The target is a BrnT family toxin from Methanomicrobia.

Target sequence: MIQISNKTFRYTKTARDQIALYSIDPYWLKERIKEEEWKRKGKTNEFQVSFIRRGAVYTIRVADYEDYILIISIHKTTSRKRIKEVRRGD

Starting nanobody (VHH), numbered sequentially along the chain rather than by an antibody scheme: QVQLVESGGGLVQAGGSLRLSCAASGITVSSYAMAWYRQDPGKQRALVARIRASGSISYDDSVKGRFTISRDNAKNTVHLQMNSLKPEDTAVYYCNARKPGQEEPYWGQGTQVTVSS

Predicted complex (target, then binder):
């Protein structure tokens, strides 16, 4: 169960580089991540968030800490298979 | 065809309570992120409360402890229980539905809530 309303967001160097590479508005990204379902990934505090935007799937790896959310990495793809998976809820 | 219909708005004195309802058709509320937004004149719509398909709930800080979002899967409805109402809660309240991972949400037509001092 994720409680993120009061946490600040922090970014790895990789995530900051990817924000720049993909021309992402970080304020928009933060709000979109808060809105979405978080799927647990292996480690107890790591999650994956996926959503479609302007014909691409964004897949965000995040880590949940007591006082902040760390955005670890951002992947962007226009793969038709990946788009279908996200639409199905995979 | 997806339709979201809000009800339960009205005029209430400060300190009072209202219960907003959002009846959905064309979607299953348990499979969507369901939310209530408010709109003040001349401003963009702002999140008040969200219940995600997972059941995870988020509130705007100004309503925590006073408002409760819930859903009734059998009746395909979402509710906002509004307690301890203040004049600053006056706004048009909208039901919003977004399928996980999808870009575009559905919106209801809105219901007016007016809180008098």
């Amino acid at each position: 169960m994720i409680q993120i309303s009061n946490k600040t967001f922090r970014y790895t160097k990789t995530a900051r580089d990817q924000i720049a590479l993909y021309s992402i508005d970080p304020y928009w990204l933060k709000e979109r991540i808060k809105e979405e379902e978080w799927k647990r990934k292996g480690k107890t505090n790591e999650f994956q968030v996926s959503f479609i935007r302007r014909g691409a799937v964004y897949t965000i790896r995040v880590a949940d800490y007591e006082d902040y959310i760390l955005i670890i990495s951002i992947h962007k793809t226009t793969s038709r298979k990946r788009i279908k998976e996200v639409r199905r809820g995979d | 065809q997806v339709q979201l219909v809000e009800s339960g708005g009205g005029l209430v004195q400060a300190g009072g309570s209202l219960r907003l309802s959002c009846a959905a058709s064309g979607i299953t509320v348990s499979s969507y992120a369901m939310a209530w937004y408010r709109q003040d004149p001349g401003k963009q719509r702002a999140l008040v409360a969200r219940i995600r398909a997972s059941g995870s709930i988020s509130y705007d800080d100004s309503v925590k402890g006073r408002f409760t979002i819930s859903r009734d899967n059998a009746k395909n409805t979402v509710h906002l229980q509004m307690n301890s109402l203040k004049p600053e809660d006056t706004a048009v309240y909208y039901c919003n539905a977004r399928k996980p991972g999808q870009e575009e949400p559905y919106w209801g037509q809105g219901t007016q809530v007016t809180v008098s001092s």

All structures and binding effects described here were predicted by computation, not measured.

The first mutant, Ala53Lys in the binder's CDR2, ranked lower than the starting design. The backbone of Ala53 had hydrogen-bonded to target Glu37, whereas the lysine only grazed that residue and the pose shifted. Binder Arg52 gained packing against Glu37 and Pro100 moved from Glu37 to target Gly89, but binder Gly101 lost its backbone hydrogen bonds to target Glu36 and Ile52. The lost bonds probably outweighed the new packing, and the starting design remained the template.

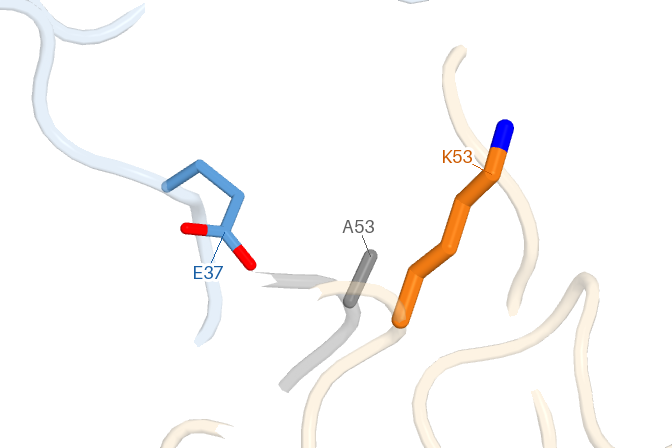
Ala53Lys beside target Glu37, with the old side chain in gray, the new one in orange and target residues in blue. Throughout, dashed lines are the polar contacts of just the one model drawn; the text goes by what most predictions agree on, which may be fewer bonds.

Ser56Phe, also in CDR2, left predicted binding essentially unchanged. The serine had made only marginal contact with target Met1, while the phenylalanine packed against both Met1 and Ile2. An aromatic ring suits such hydrophobic neighbors, but a chain terminus is often mobile and may offer little reward for covering it. The mutation was not kept.

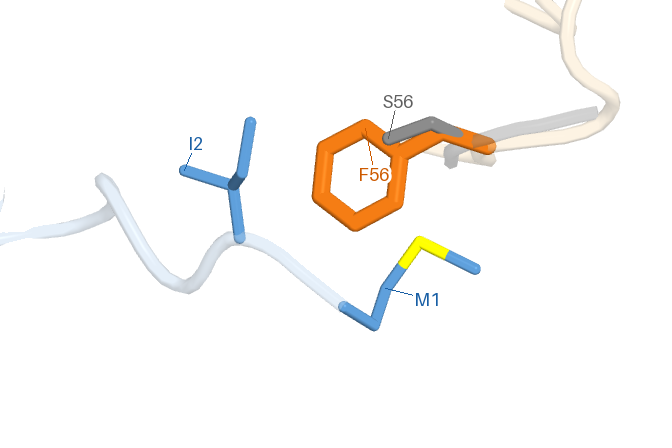
Ser56Phe with target Met1 and Ile2.

With Glu103Arg in CDR3, the design ranked far worse. The glutamate had rested against target Arg53 and hydrogen-bonded to the backbone of target Arg54, and the mutant could not be placed reliably on the target. Arginine cannot stand in for a carboxylate as a hydrogen-bond acceptor, and it would bring positive charge alongside two target arginines. Either could have contributed.

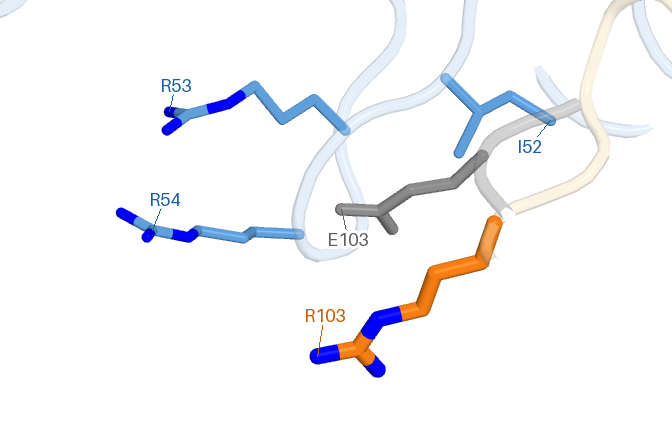
Glu103Arg superimposed on the template's pose, with target Ile52, Arg53 and Arg54.

Ser54Gly reduced predicted binding. This CDR2 serine had hydrogen-bonded to target Glu37 through both its backbone and its side chain, and glycine preserved only the backbone bond. A small hydroxyl is a good partner for a glutamate, so its removal was the likely cost, perhaps along with added flexibility in the loop.

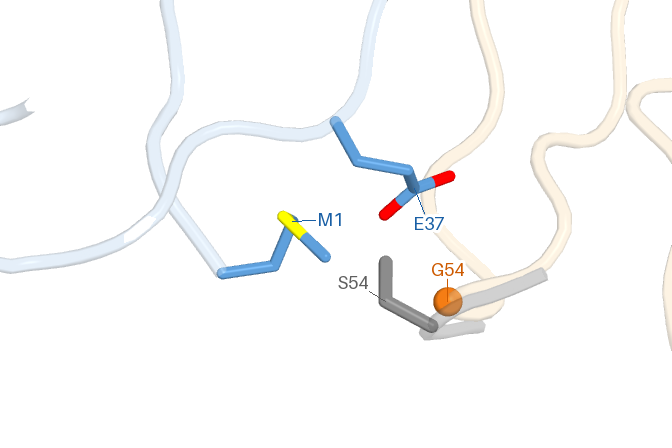
Ser54Gly with target Met1 and Glu37.

The CDR3 mutant Gly101Ile ranked far lower than the template. Gly101 had made a backbone hydrogen bond to target Glu36 and a backbone-to-backbone bond with Ile52, in a target strand. With isoleucine, no dependable binding pose emerged. Main-chain pairing requires a close approach, which a branched side chain probably obstructed.

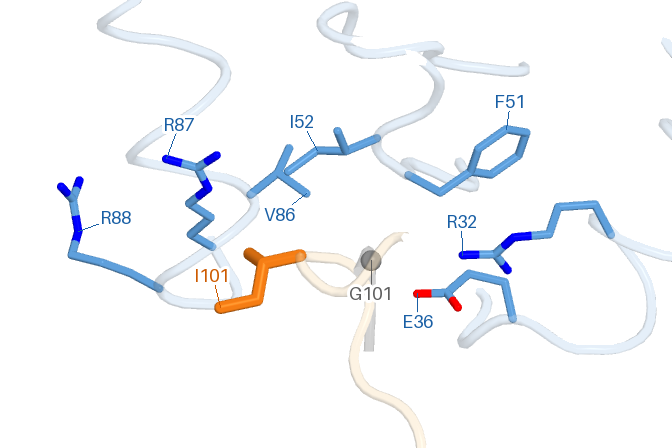
Gly101Ile overlaid on the template's pose, among target Arg32, Glu36, Phe51, Ile52 and Val86 to Arg88.

Gln102Asn, at the neighboring CDR3 position, improved predicted binding. The asparagine retained the glutamine's backbone hydrogen bond to target Arg32 and its packing against target Arg87, and it added a hydrogen bond to the Arg87 backbone. Shortening the side chain by one methylene apparently put the same amide group at a better distance from that helical segment. This mutant became the template.

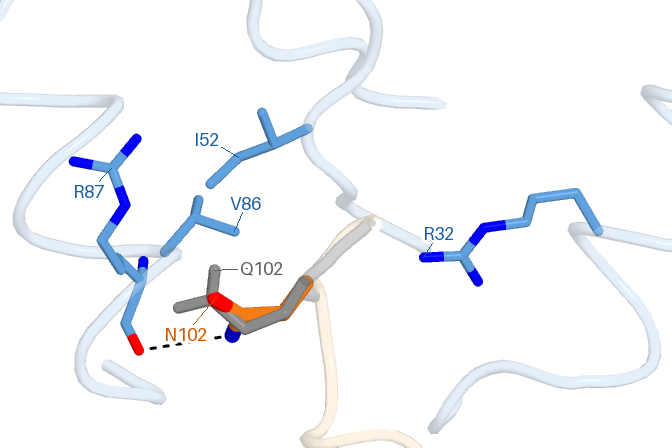
Gln102Asn with target Arg32, Ile52, Val86 and Arg87.

Arg50Glu in CDR2 ranked far worse than the new template. The arginine had lain against Glu35, in a target helix, and the mutant's placement was too uncertain to give usable contacts. The mutation exchanged a complementary charge for a like one near the acidic run from Glu35 to Glu37, making repulsion a plausible cause.

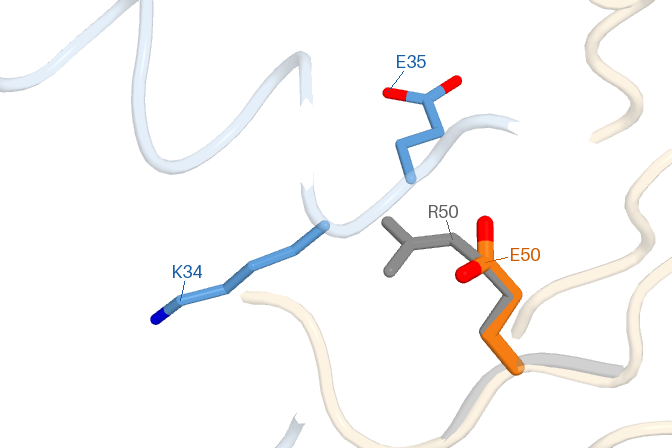
Arg50Glu placed on the template's pose, next to target Lys34 and Glu35.

Predicted binding was also sharply reduced by Pro100His in CDR3. Proline had packed against target Glu37, whereas the histidine mutant had no well-defined pose. Proline is compact and restricts the backbone, so it may have held the adjacent Gly101 in position for its hydrogen bonds. A poor fit of the larger histidine ring was another possibility.

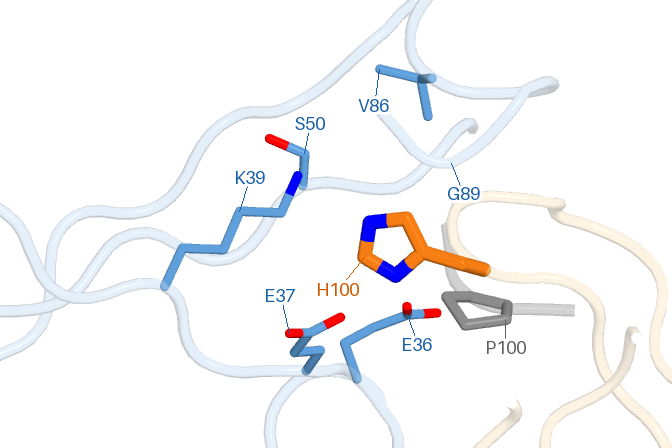
Pro100His with target Glu36, Glu37, Lys39, Ser50, Val86 and Gly89.

The CDR2 mutant Arg52Asn ranked much lower. The arginine had hydrogen-bonded to the backbone of target Lys34 and Glu35, and the asparagine instead bonded to target Glu37. A long side chain ending in several donors is well suited to reaching the carbonyls at the end of a helix. Asparagine probably lacked that reach, and it also removed a positive charge from beside an acidic surface.

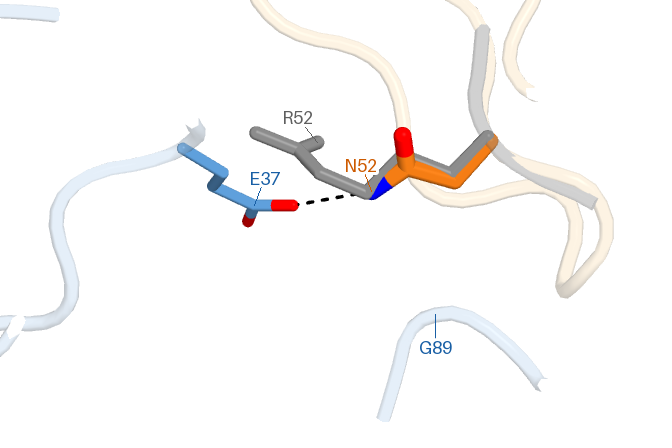
Arg52Asn with target Glu37 and Gly89, the template binder superimposed on the mutant's pose.

Ser54Arg ranked below the template. The arginine kept the backbone hydrogen bond to target Glu37 and packed against that residue, but it lost the serine's side-chain bond and came close to the positively charged target Lys39. Glycine and arginine had thus both given up the same bond and both ranked lower, which suggested that the hydroxyl was useful. Repulsion from Lys39 may have added to the cost here.

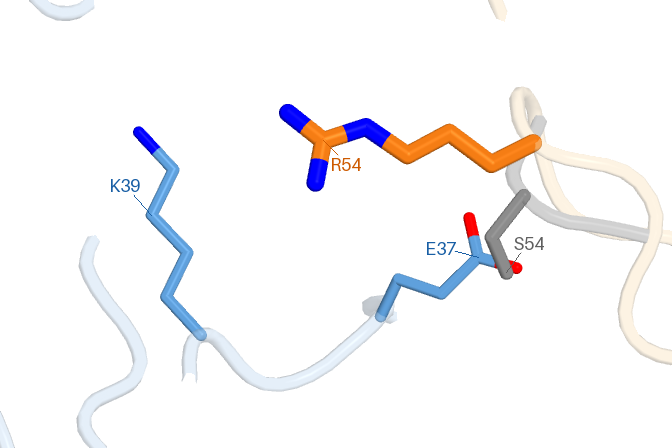
Ser54Arg with target Glu37 and Lys39.

For Glu103Tyr, predicted binding was greatly reduced. The glutamate's contacts with target Arg53 and the Arg54 backbone gave way to a complex with no reliable pose. Because neutral tyrosine fared poorly just as arginine had, charge repulsion could not explain both results. Loss of the carboxylate, or the extra bulk of both replacements, was a more consistent explanation.

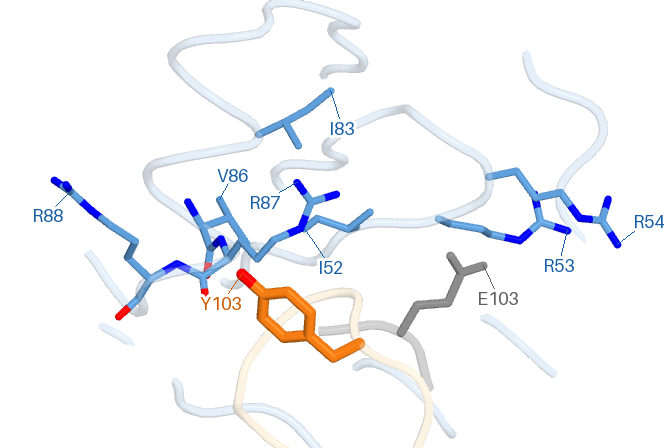
Glu103Tyr overlaid on the template's pose, with target Ile52 to Arg54, Ile83 and Val86 to Arg88.

Gly101Ala ranked far lower, although it added only a methyl group. The alanine packed against target Arg87 but made neither of the glycine's backbone bonds to Glu36 and Ile52. Binder Pro100 took over the pairing with Ile52 and packed against target Phe51, which suggested that CDR3 had slipped along the strand. Hydrogen bonds were also lost from binder Arg52 to the Glu35 backbone, from Ala53 to Glu37, and from Lys99 to the Arg87 backbone. Even the smallest side chain seemed enough to disturb both loops.

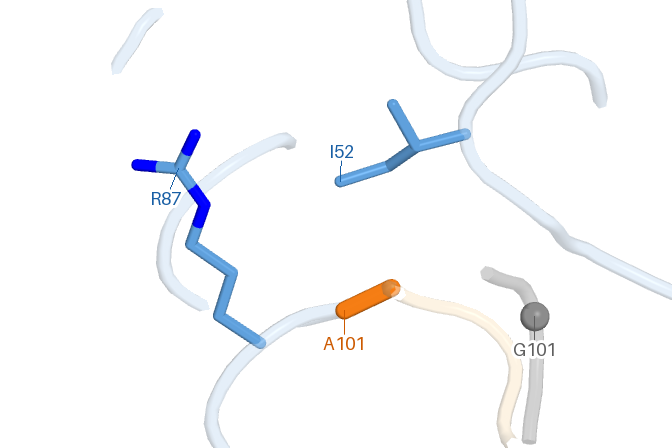
Gly101Ala with target Ile52 and Arg87, the template binder laid over the mutant's pose.

Arg98Phe in CDR3 greatly reduced predicted binding. The arginine had formed a salt bridge with target Glu35 while sitting near the like charge of target Arg32, and the mutant did not settle into a credible pose. Phenylalanine would remove that repulsion, but it would also remove the salt bridge and put a nonpolar ring among charged residues. The bridge appeared to be worth more than the repulsion cost.

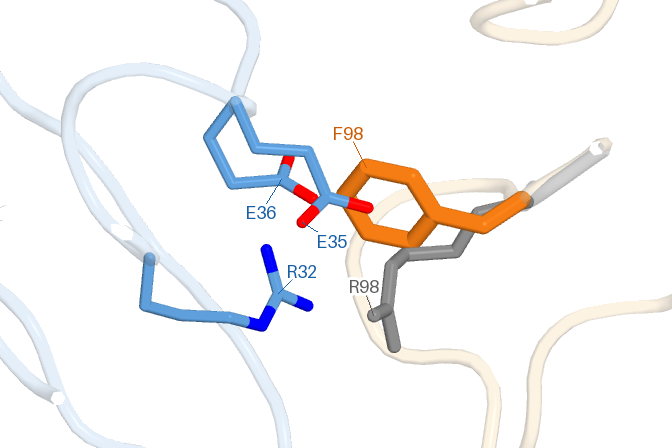
Arg98Phe superimposed on the template's pose, with target Arg32, Glu35 and Glu36.

Ala53Lys, made this time on the template carrying Asn102, ranked higher. The lysine preserved the backbone hydrogen bond to target Glu37 and added one to the backbone of Gly89, near the target's C-terminus. Binder Lys99 and Pro100 both gained packing against Gly89, while Lys99 lost its bond to the Arg87 backbone. The two Ala53Lys mutants differed only at position 102, so Asn102 may have steadied the pose enough for the lysine to reach Gly89 without displacing CDR3. The double mutant became the template.

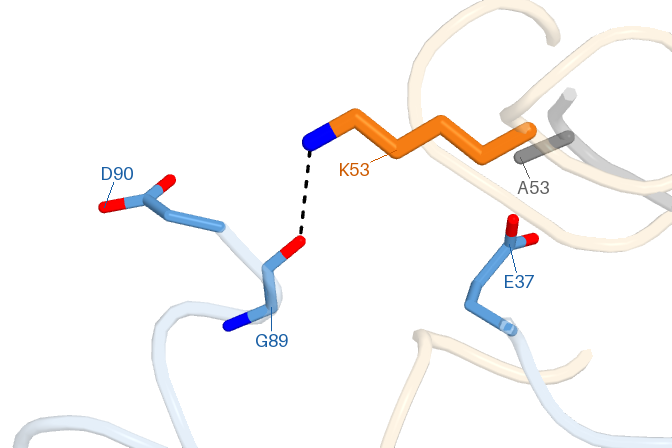
Ala53Lys with target Glu37, Gly89 and Asp90.

On this template, Gly101Lys ranked far worse. The glycine had still been bonded to target Glu36 and Ile52, and no trustworthy pose was found with lysine. Small, branched and long charged replacements had now all ranked far lower. This pointed to a lack of room, or to a backbone conformation that only glycine adopts easily.

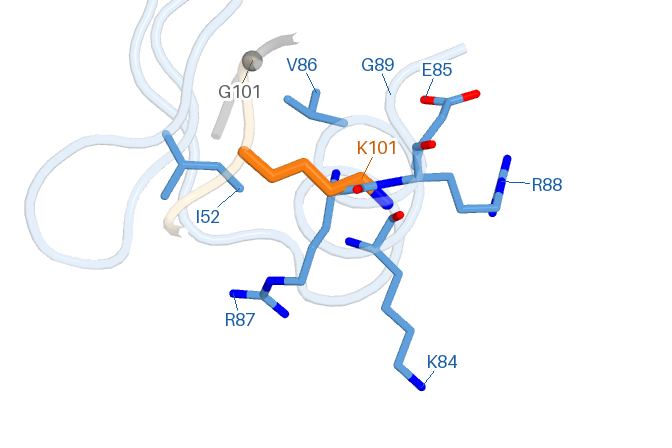
Gly101Lys placed on the template's pose, with target Ile52 and Lys84 to Gly89.

Ala33Ile in CDR1 improved predicted binding. The alanine had made no consistent contact with the target, whereas the isoleucine packed against target Glu36 and Glu37. Binder Arg52 and Lys53 also gained packing against Glu37, although binder Arg50 lost a salt bridge to Glu35 and Ser54 lost its side-chain bond to Glu37. The isoleucine probably filled a gap along the nonpolar stems of the two glutamates, and the closer fit seemed to outweigh the lost polar contacts. The mutation was kept.

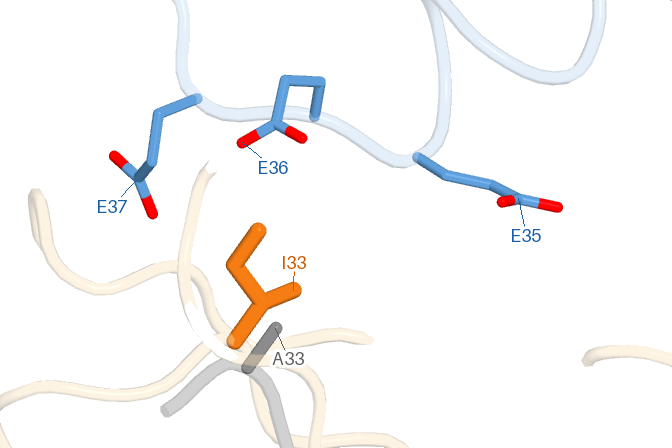
Ala33Ile with target Glu35, Glu36 and Glu37.

The best design overall was Ala33Ile/Ala53Lys/Gln102Asn, which ranked far better than the starting nanobody and had a confidently predicted interface.

Final sequence: QVQLVESGGGLVQAGGSLRLSCAASGITVSSYIMAWYRQDPGKQRALVARIRKSGSISYDDSVKGRFTISRDNAKNTVHLQMNSLKPEDTAVYYCNARKPGNEEPYWGQGTQVTVSS

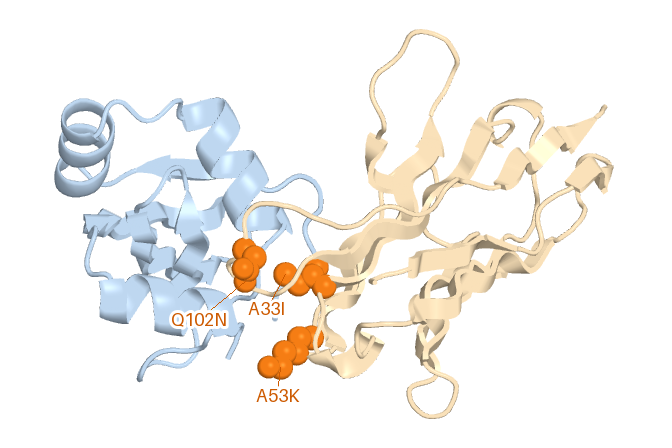
The whole final complex, with the target in pale blue, the binder in pale orange and the side chains that differ from the start as orange spheres.

Taken together, the predictions favored a binder whose CDR3 backbone lay close against target Glu36 and Ile52. That arrangement called for glycine at binder position 101 and was best served by proline at 100. Beside them, the short amide of Asn102 reached the target's Arg87 backbone, and the carboxylate of Glu103 suited target Arg53 and Arg54.

Around the target's acidic stretch from Glu35 to Glu37, the predictions favored arginines at binder positions 50, 52 and 98, which respectively packed against Glu35, bonded to the nearby backbone and formed a salt bridge with Glu35. A branched hydrophobic residue at binder position 33 added useful packing, and lysine at 53 helped by reaching target Gly89, though only with Asn102 present. Serine was the preferred residue at binder position 54, but neither replacement was tested after Ile33 had cost it its side-chain bond. Binder Ser56 and framework Lys64 hydrogen-bonded to the target's N-terminal segment in the final model, although an aromatic ring at 56 had brought no clear gain and Lys64 was never varied.

The changes the predictions disfavored were any side chain at binder position 101, bulkier residues at 100 or 103, an acid at 50, a short side chain at 52, an aromatic ring at 98, and a long positive side chain at 54 near target Lys39. Positive charge alone was therefore no guide on this partly acidic surface. The favored mutations each added a backbone hydrogen bond or close packing while leaving the Gly101 pairing intact.